# Mutating a minibinder against lumazine synthase

The target was 6,7-dimethyl-8-ribityllumazine synthase from Parvularculaceae.

Target sequence: MRSDALQQADDGAHDGHGLRVAVVQTRWNEEIIAMLRDACLATLREQGVKKIDTLTIPGAYEFPLTCQALGQSGKYDAVIAIGCVIRGDTPHFDYVAGEAARGITDAALATGVPVIFGVLTVNTHEQAESRANPVKDNKGREFALAAIEMANLITTIKEA

Starting binder sequence: MIEFDNFDEFFDYVFEEFPSDLSAILTLYRMLMVGVTEPENPIYDKNDDLVLLKLRKEGDKIILSYKKIER

Co-folded model of the target and the binder:
């Protein structure tokens, strides 16, 4: 019976109905962020997520605290951190990207709420545009689908 | 196949080798940590080449493997 329940949950891996999602974006690289955010929000809505809260933070350094606070709030089934750090545009690129990724991982594990690292870490603006562009890589859609999948997986594990 | 003793070693490696797709790899890591046996996904490497990347656990170790997606 436990394995049947887990199998049943896998059938709706991208079904977002009933989920509550927070989308946190940085302020920098506004054109790239807008493409990621818009594709992410569109995908969440397409998959049935009705409760979507959006927040803007100053930069990627603020993701660890913000994502942990959102996960601890009990209001969300998933958090999506959207950002873009480009080598050459972002001082201390390796440190910023690394600390954000580490902090988001820590926040997810500490709170039990999935936090999707939706931060592009690229060498050039052209790479960022290609990743974010909805007719190219469309990473914003991928972030939304990952959030839904992880939220559903965690719910299934907790209810089994 | 590459073995890591902890998250920090795993992260340092994937940040260097797969910087453009960290999100996907970190999602695979989270799947692994909640009990998915061998989560895998197509991943872009640092040269924008696509590989099929797979994670698994072996005791306390994280095992990463990948192969080129080309034919």
């Amino acid at each position: 019976m436990r394995s049947d329940a887990l199998q049943q949950a896998d059938d709706g891996a991208h079904d977002g109905h009933g989920l509550r999602v927070a989308v946190v974006q940085t302020r920098w690289n506004e054109e790239i962020i807008a493409m990621l955010r818009d594709a992410c929000l569109a995908t969440l809505r397409e998959q049935g997520v009705k409760k979507i809260d959006t927040l803007t933070i100053p930069g990627a350094y603020e993701f660890p605290l913000t994502c942990q606070a959102l996960g601890q709030s009990g209001k969300y089934d998933a958090v999506i951190a959207i950002g873009c750090v480009i080598r050459g545009d972002t001082p201390h690129f390796d440190y910023v990207a690394g600390e954000a990724a580490r902090g988001i991982t820590d926040a997810a594990l500490a709170t039990g709420v999935p936090v999707i690292f939706g931060v592009l870490t690229v060498n050039t603006h052209e790479q960022a545009e290609s990743r974010a562009n909805p007719v190219k890589d469309n990473k914003g859609r991928e972030f939304a689908l990952a959030a839904i999948e992880m939220a559903n997986l965690i719910t299934t594990i907790k209810e089994a | 196949m590459i073995e890591f003793d902890n998250f920090d070693e795993f992260f340092d490696y994937v940040f260097e080798e797969f910087p453009s797709d960290l999100s996907a790899i970190l999602t695979l890591y989270r799947m692994l940590m909640v009990g998915v046996t061998e989560p895998e996904n197509p991943i872009y490497d640092k040269n924008d080449d696509l590989v099929l990347l797979k994670l698994r656990k072996e005791g306390d170790k994280i095992i990463l493997s990948y192969k080129k997606i080309e034919r």

All structures and mutation effects described here were computed, not measured.

Step 1. The first mutation was M to K at binder position 31, in the second helix, where methionine lay against the target's E149 and M150. Computed binding went up. K31 formed a salt bridge with E149 and still touched M150. Lysine probably suited this spot because it offers a positive tip to the acid and a hydrocarbon stem to the methionine. This design became the incumbent, the best so far and the base for further mutations.

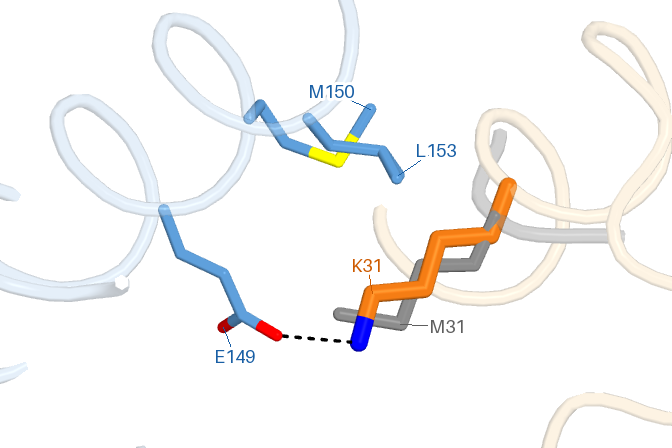
M to K at binder position 31 beside target E149, M150 and L153, with the old side chain gray, the new one orange and target residues blue. Throughout, dashed lines are the polar contacts of just the one model drawn; some don't hold up in repeat predictions, and the text doesn't count them.

Step 2. On the binder's second strand, E to V at position 40 replaced a glutamate with no steady hold on the target. Computed binding went down, and the incumbent stayed. Valine made no lasting contact either, so the contacts did not explain the loss.

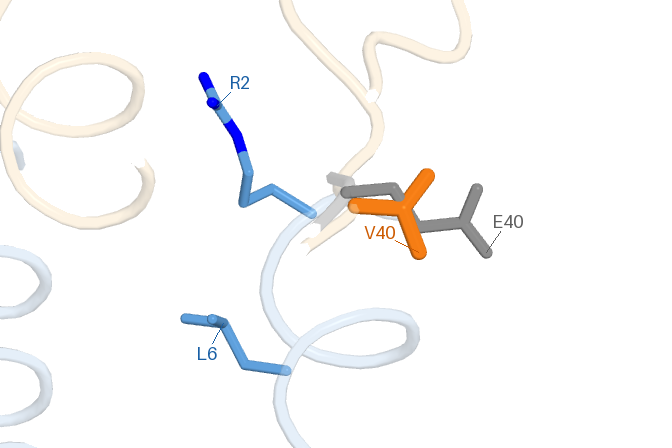
E to V at binder position 40, with target R2 and L6.

Step 3. F to L at position 11 changed a ring on the binder's first helix that rested on target G98 and A101. Computed binding held level. Leucine touched only A101, while binder S23 picked up contact with target F117. A smaller hydrophobic side chain seemed adequate here, but the incumbent kept F11.

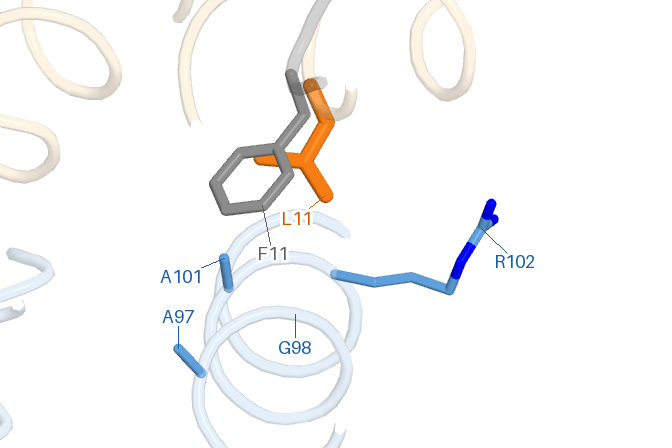
F to L at binder position 11, with target A97, G98, A101 and R102.

Step 4. E to D at position 40 shortened the binder glutamate, which lacked a steady target partner. Computed binding fell, and the variant could not be placed on the target with confidence. Keeping the negative charge was apparently not enough, though the contacts offered no reason. E40 stayed.

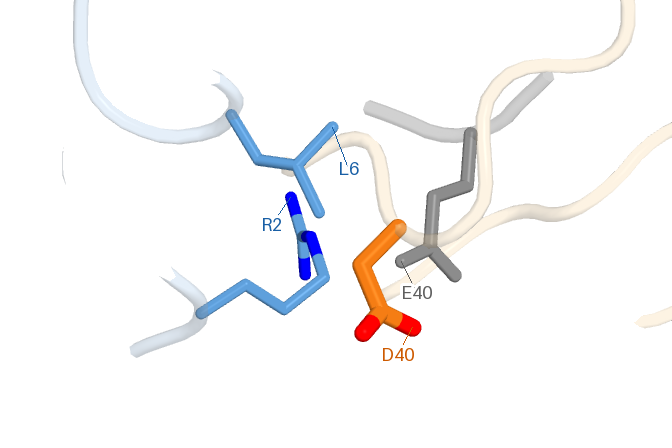
E to D at binder position 40, with the variant laid onto the earlier design's pose near target R2 and L6.

Step 5. Next came F to I at position 7, in the binder's first helix, where the ring lay across target A101, R102 and T105. Computed binding went down, and the mutation was dropped. The variant's pose was uncertain, so the idea that a branched side chain could not cover the ring's patch remained a guess.

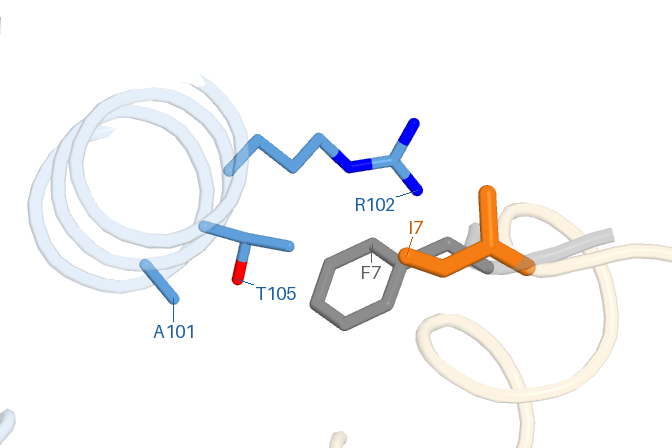
F to I at binder position 7, with target A101, R102 and T105.

Step 6. F to L at position 7 exchanged the same binder ring, on target A101, R102 and T105, for leucine. Again computed binding declined, with no reliable pose. Leucine generally suits helices better than isoleucine, so the two results hinted that the missing ring mattered more than helix preference. F7 was retained.

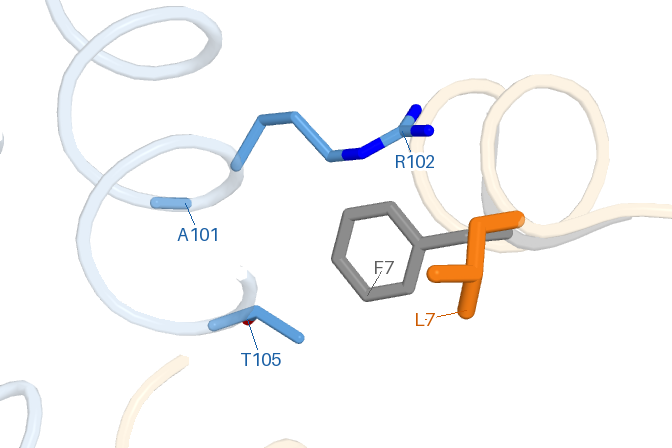
F to L at binder position 7, with target A101, R102 and T105.

Step 7. R to Y at position 30 altered the binder's second helix. Arginine had leaned on target T105 and hydrogen-bonded both to it and to the backbone of V115. Computed binding rose sharply. Y30 kept a bond to that backbone and fitted against T105, A108, V115 and M150. This largely nonpolar site probably accepted a neutral side chain more readily than a charged one, which is costly to strip of water. The variant became the incumbent.

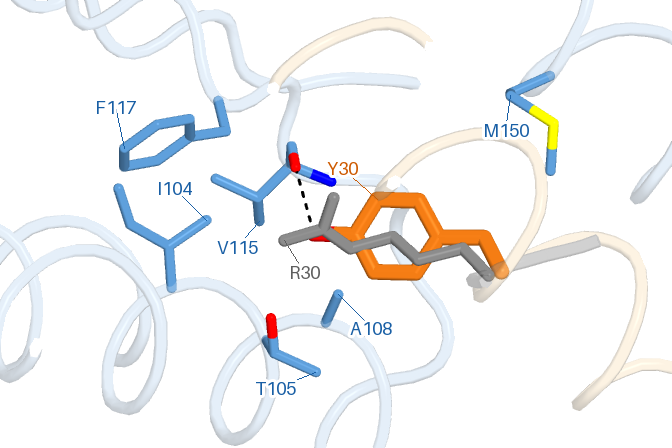
R to Y at binder position 30, with target I104, T105, A108, V115, F117 and M150.

Step 8. Y to F at position 30 removed the hydroxyl from the binder tyrosine, which touched target T105, A108, V115 and M150 and bonded to the V115 backbone. Computed binding barely moved. Phenylalanine contacted only A108 and M150, suggesting that a ring here could do without the hydrogen bond. The incumbent kept Y30.

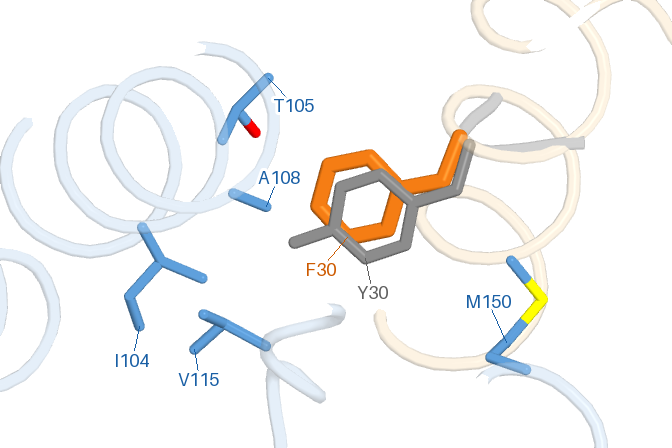
Y to F at binder position 30, with target I104, T105, A108, V115 and M150.

Step 9. F to L at position 7 was tried on the current incumbent, whose F7 rested on target R102 and T105. Computed binding dropped steeply, and the mutation was discarded. Leucine only grazed T105. Binder F11 left target G98 and met T105, while binder F15 came onto G98, as though the first helix had shifted without the ring to seat it.

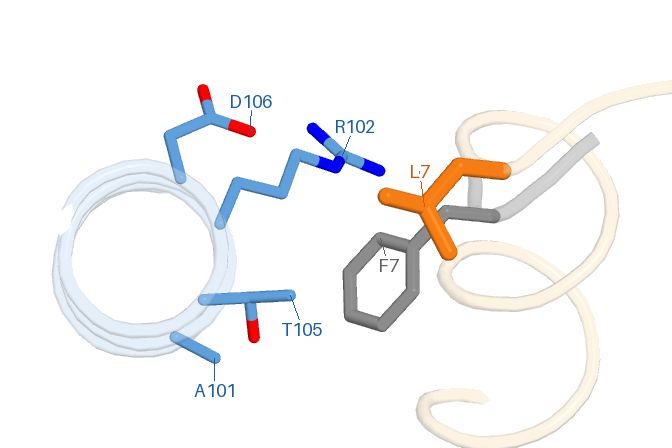
F to L at binder position 7, with target A101, R102, T105 and D106.

Step 10. In the binder's first helix, D to L at position 8 replaced an aspartate that formed a salt bridge with target R102. Computed binding went down. Leucine still lay against R102, but nonpolar contact was presumably a poor substitute for the charge pair. D8 stayed.

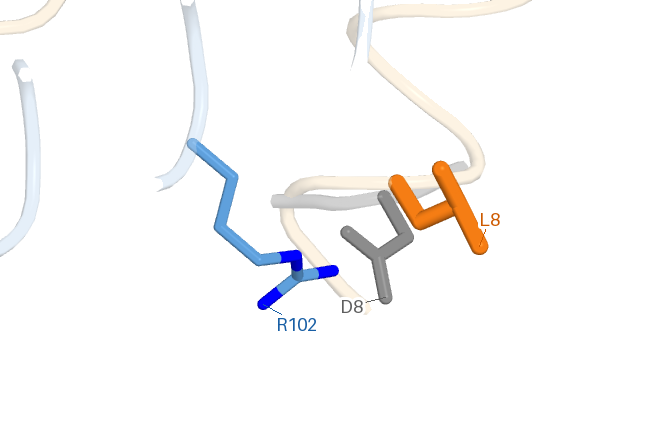
D to L at binder position 8, with target R102.

Step 11. F to Y at position 7 added a hydroxyl to the binder ring that sat on target R102 and T105. The result was a fall in computed binding. Tyrosine touched T105 and hydrogen-bonded to it, but no longer rested on R102. The new bond apparently did not make up for the altered fit, so aromatic character alone seemed insufficient. The incumbent stood.

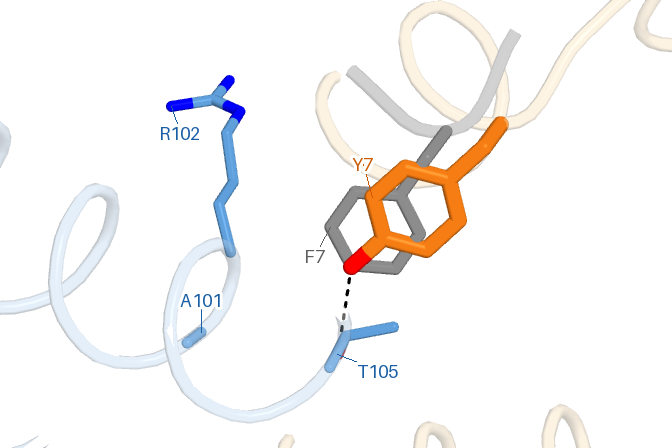
F to Y at binder position 7, with target A101, R102 and T105.

Step 12. F to A at position 7 cut the binder side chain on target R102 and T105 back to a methyl group. Computed binding went far down, and F7 was kept. Alanine made no steady contact. Binder F11 traded target G98 and A101 for T105, and binder F15 reached G98. The resemblance to step 9 supported the idea that F7 held this helix in place.

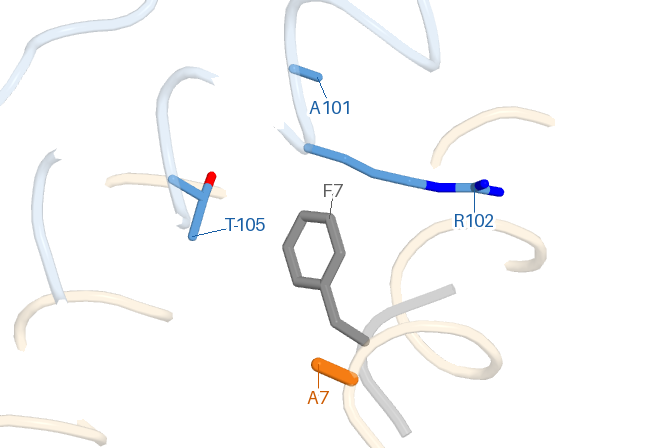
F to A at binder position 7, with target A101, R102 and T105.

Step 13. Y to W at position 44 enlarged a ring on the binder's second strand that just brushed target M1 and R2. Computed binding was essentially unchanged. Tryptophan only skimmed R2, so the extra surface probably found little to cover at the target's N-terminus. Y44 remained.

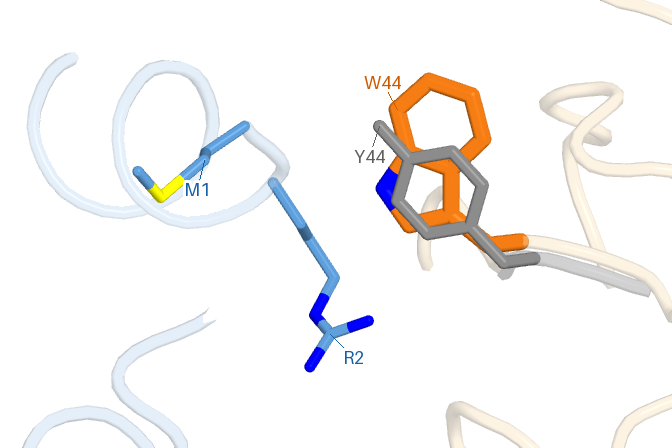
Y to W at binder position 44, with target M1 and R2.

Step 14. The mutation F to Y at position 15 involved a ring on the binder's first helix that contacted target F93, D94, A97 and T121. Computed binding stayed about the same. Tyrosine hydrogen-bonded to D94 and kept the other contacts except F93, a gain and a loss that may have cancelled. It was not carried forward.

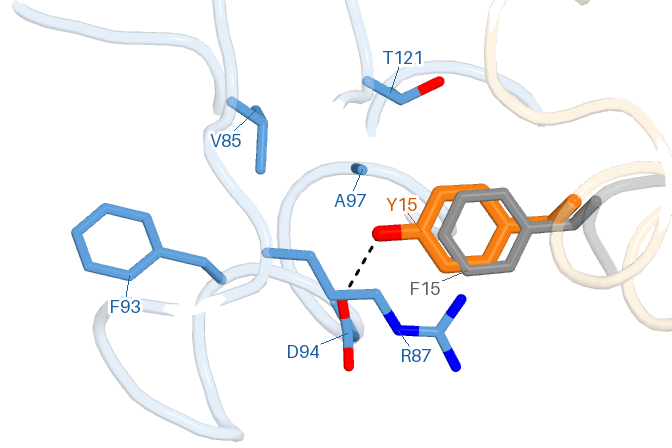
F to Y at binder position 15, with target V85, R87, F93, D94, A97 and T121.

Step 15. Y to Q at position 30 replaced the binder ring that lay among target T105, A108, V115 and M150 and bonded to the V115 backbone. Computed binding went up, making this the new incumbent. Glutamine kept the backbone bond and touched A108, but gave up the other packing. Like tyrosine and phenylalanine it was uncharged, and its slimmer, flexible side chain may have reached the backbone with less crowding. The contacts alone did not account for the gain.

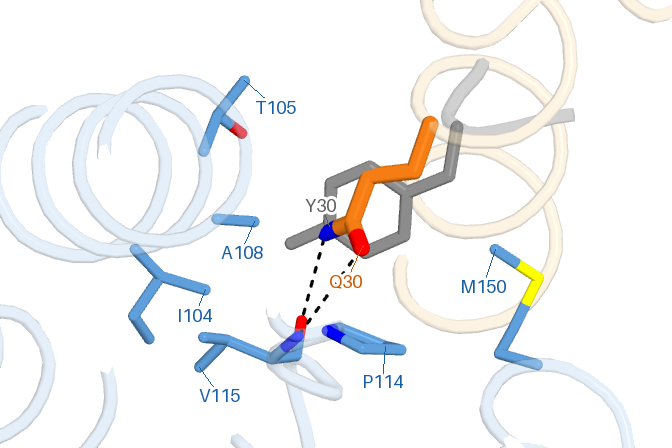
Y to Q at binder position 30, with target I104, T105, A108, P114, V115 and M150.

Step 16. In the loop between the binder's helices, P to I at position 19 replaced a proline in slight contact with target T121. Computed binding showed no real change. Isoleucine packed against F93 and T121 and made a backbone hydrogen bond to T121. Binder F11, S23 and L26 gained contacts with target R102, F117 and A101, respectively, while binder F7, S20 and L22 lost theirs with target R102, R131 and T121. These exchanges seemed to balance, and P19 stayed.

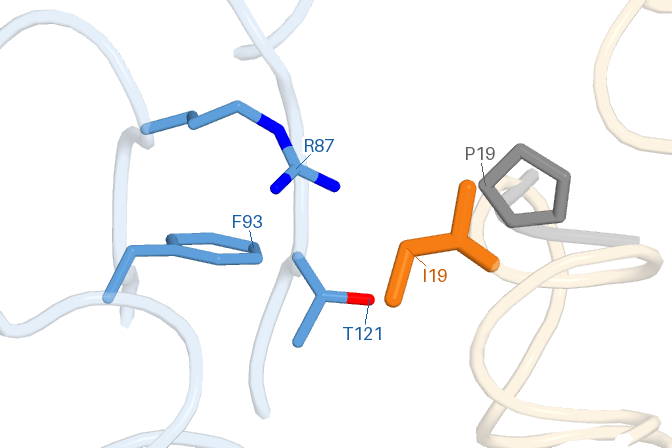
P to I at binder position 19, with target R87, F93 and T121.

Step 17. E to Q at position 40 neutralized the binder glutamate, which in this incumbent grazed target Q7. Computed binding held steady, and E40 was kept. Glutamine had no persistent contact. Given the earlier losses with valine and aspartate, length may have mattered more than charge, although those mutations were made on a different incumbent.

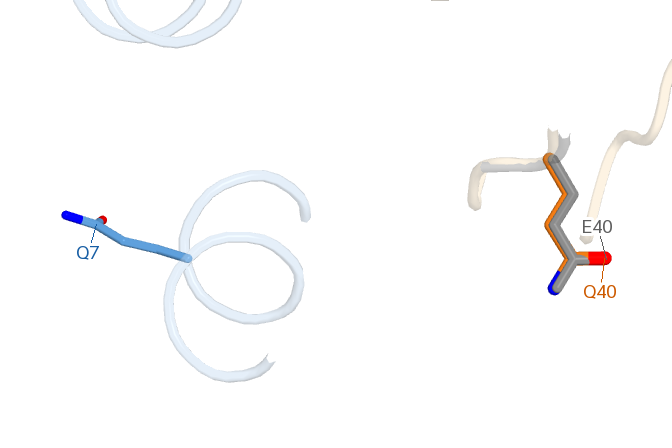
E to Q at binder position 40, with target Q7.

Step 18. I to Y at position 69 changed a loop residue near the binder's C-terminus that rested on target L6. Computed binding was little affected. Tyrosine lost the contact, which implied that it had contributed little. The incumbent kept I69.

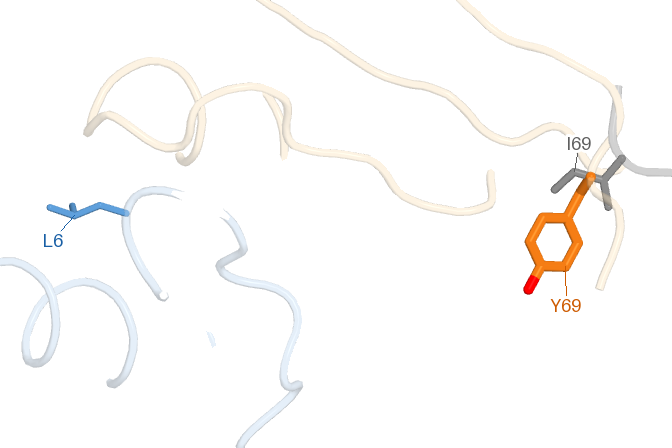
I to Y at binder position 69, with target L6.

Step 19. N to K at position 41 put a positive charge on the binder's second strand, where asparagine lightly touched target R2. Computed binding went neither up nor down appreciably. Lysine found no steady partner, and binder D21 lost its salt bridge with R2, suggesting that this pairing was dispensable. The mutation was not adopted.

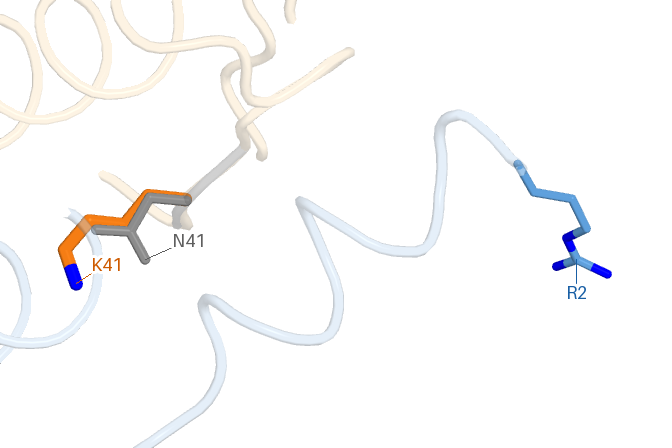
N to K at binder position 41, with target R2.

The best design was the incumbent from step 15. It differed from the start by M to K at position 31 and R to Q at position 30, the latter reached by way of tyrosine. Its computed binding was far above that of the starting design, and its interface was predicted with confidence.

Final binder sequence: MIEFDNFDEFFDYVFEEFPSDLSAILTLYQKLMVGVTEPENPIYDKNDDLVLLKLRKEGDKIILSYKKIER

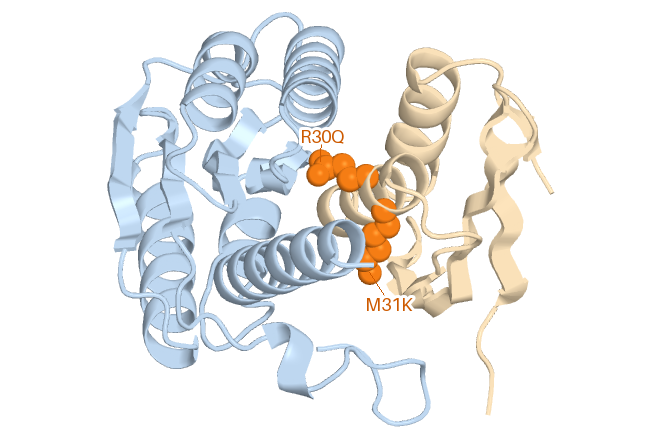
The final complex, with the target pale blue, the binder pale orange and the side chains that differ from the start as orange spheres.

For this target, the predictions favored an interface carried by the binder's two helices. On the first, they favored phenylalanine at position 7, over target A101, R102 and T105, and aspartate at position 8, opposite R102. Positions 11 and 15 were more tolerant, accepting leucine and tyrosine, respectively. On the second helix, they favored a neutral residue at position 30, with glutamine bonded to the target's V115 backbone faring best, and lysine at position 31, paired with target E149. Binder L22 and L26 on target F117, and binder V34 on target I154 and I157, supplied further hydrophobic contact in the model but were never mutated.

The predictions argued against isoleucine, leucine, alanine or tyrosine at binder position 7, leucine at 8, arginine at 30, and valine or aspartate at 40. Mutations facing the target's N-terminus brought no computed gain. The favored changes matched side chains to the target's charges and backbone groups, and simply touching more of its surface was no guarantee of stronger predicted binding.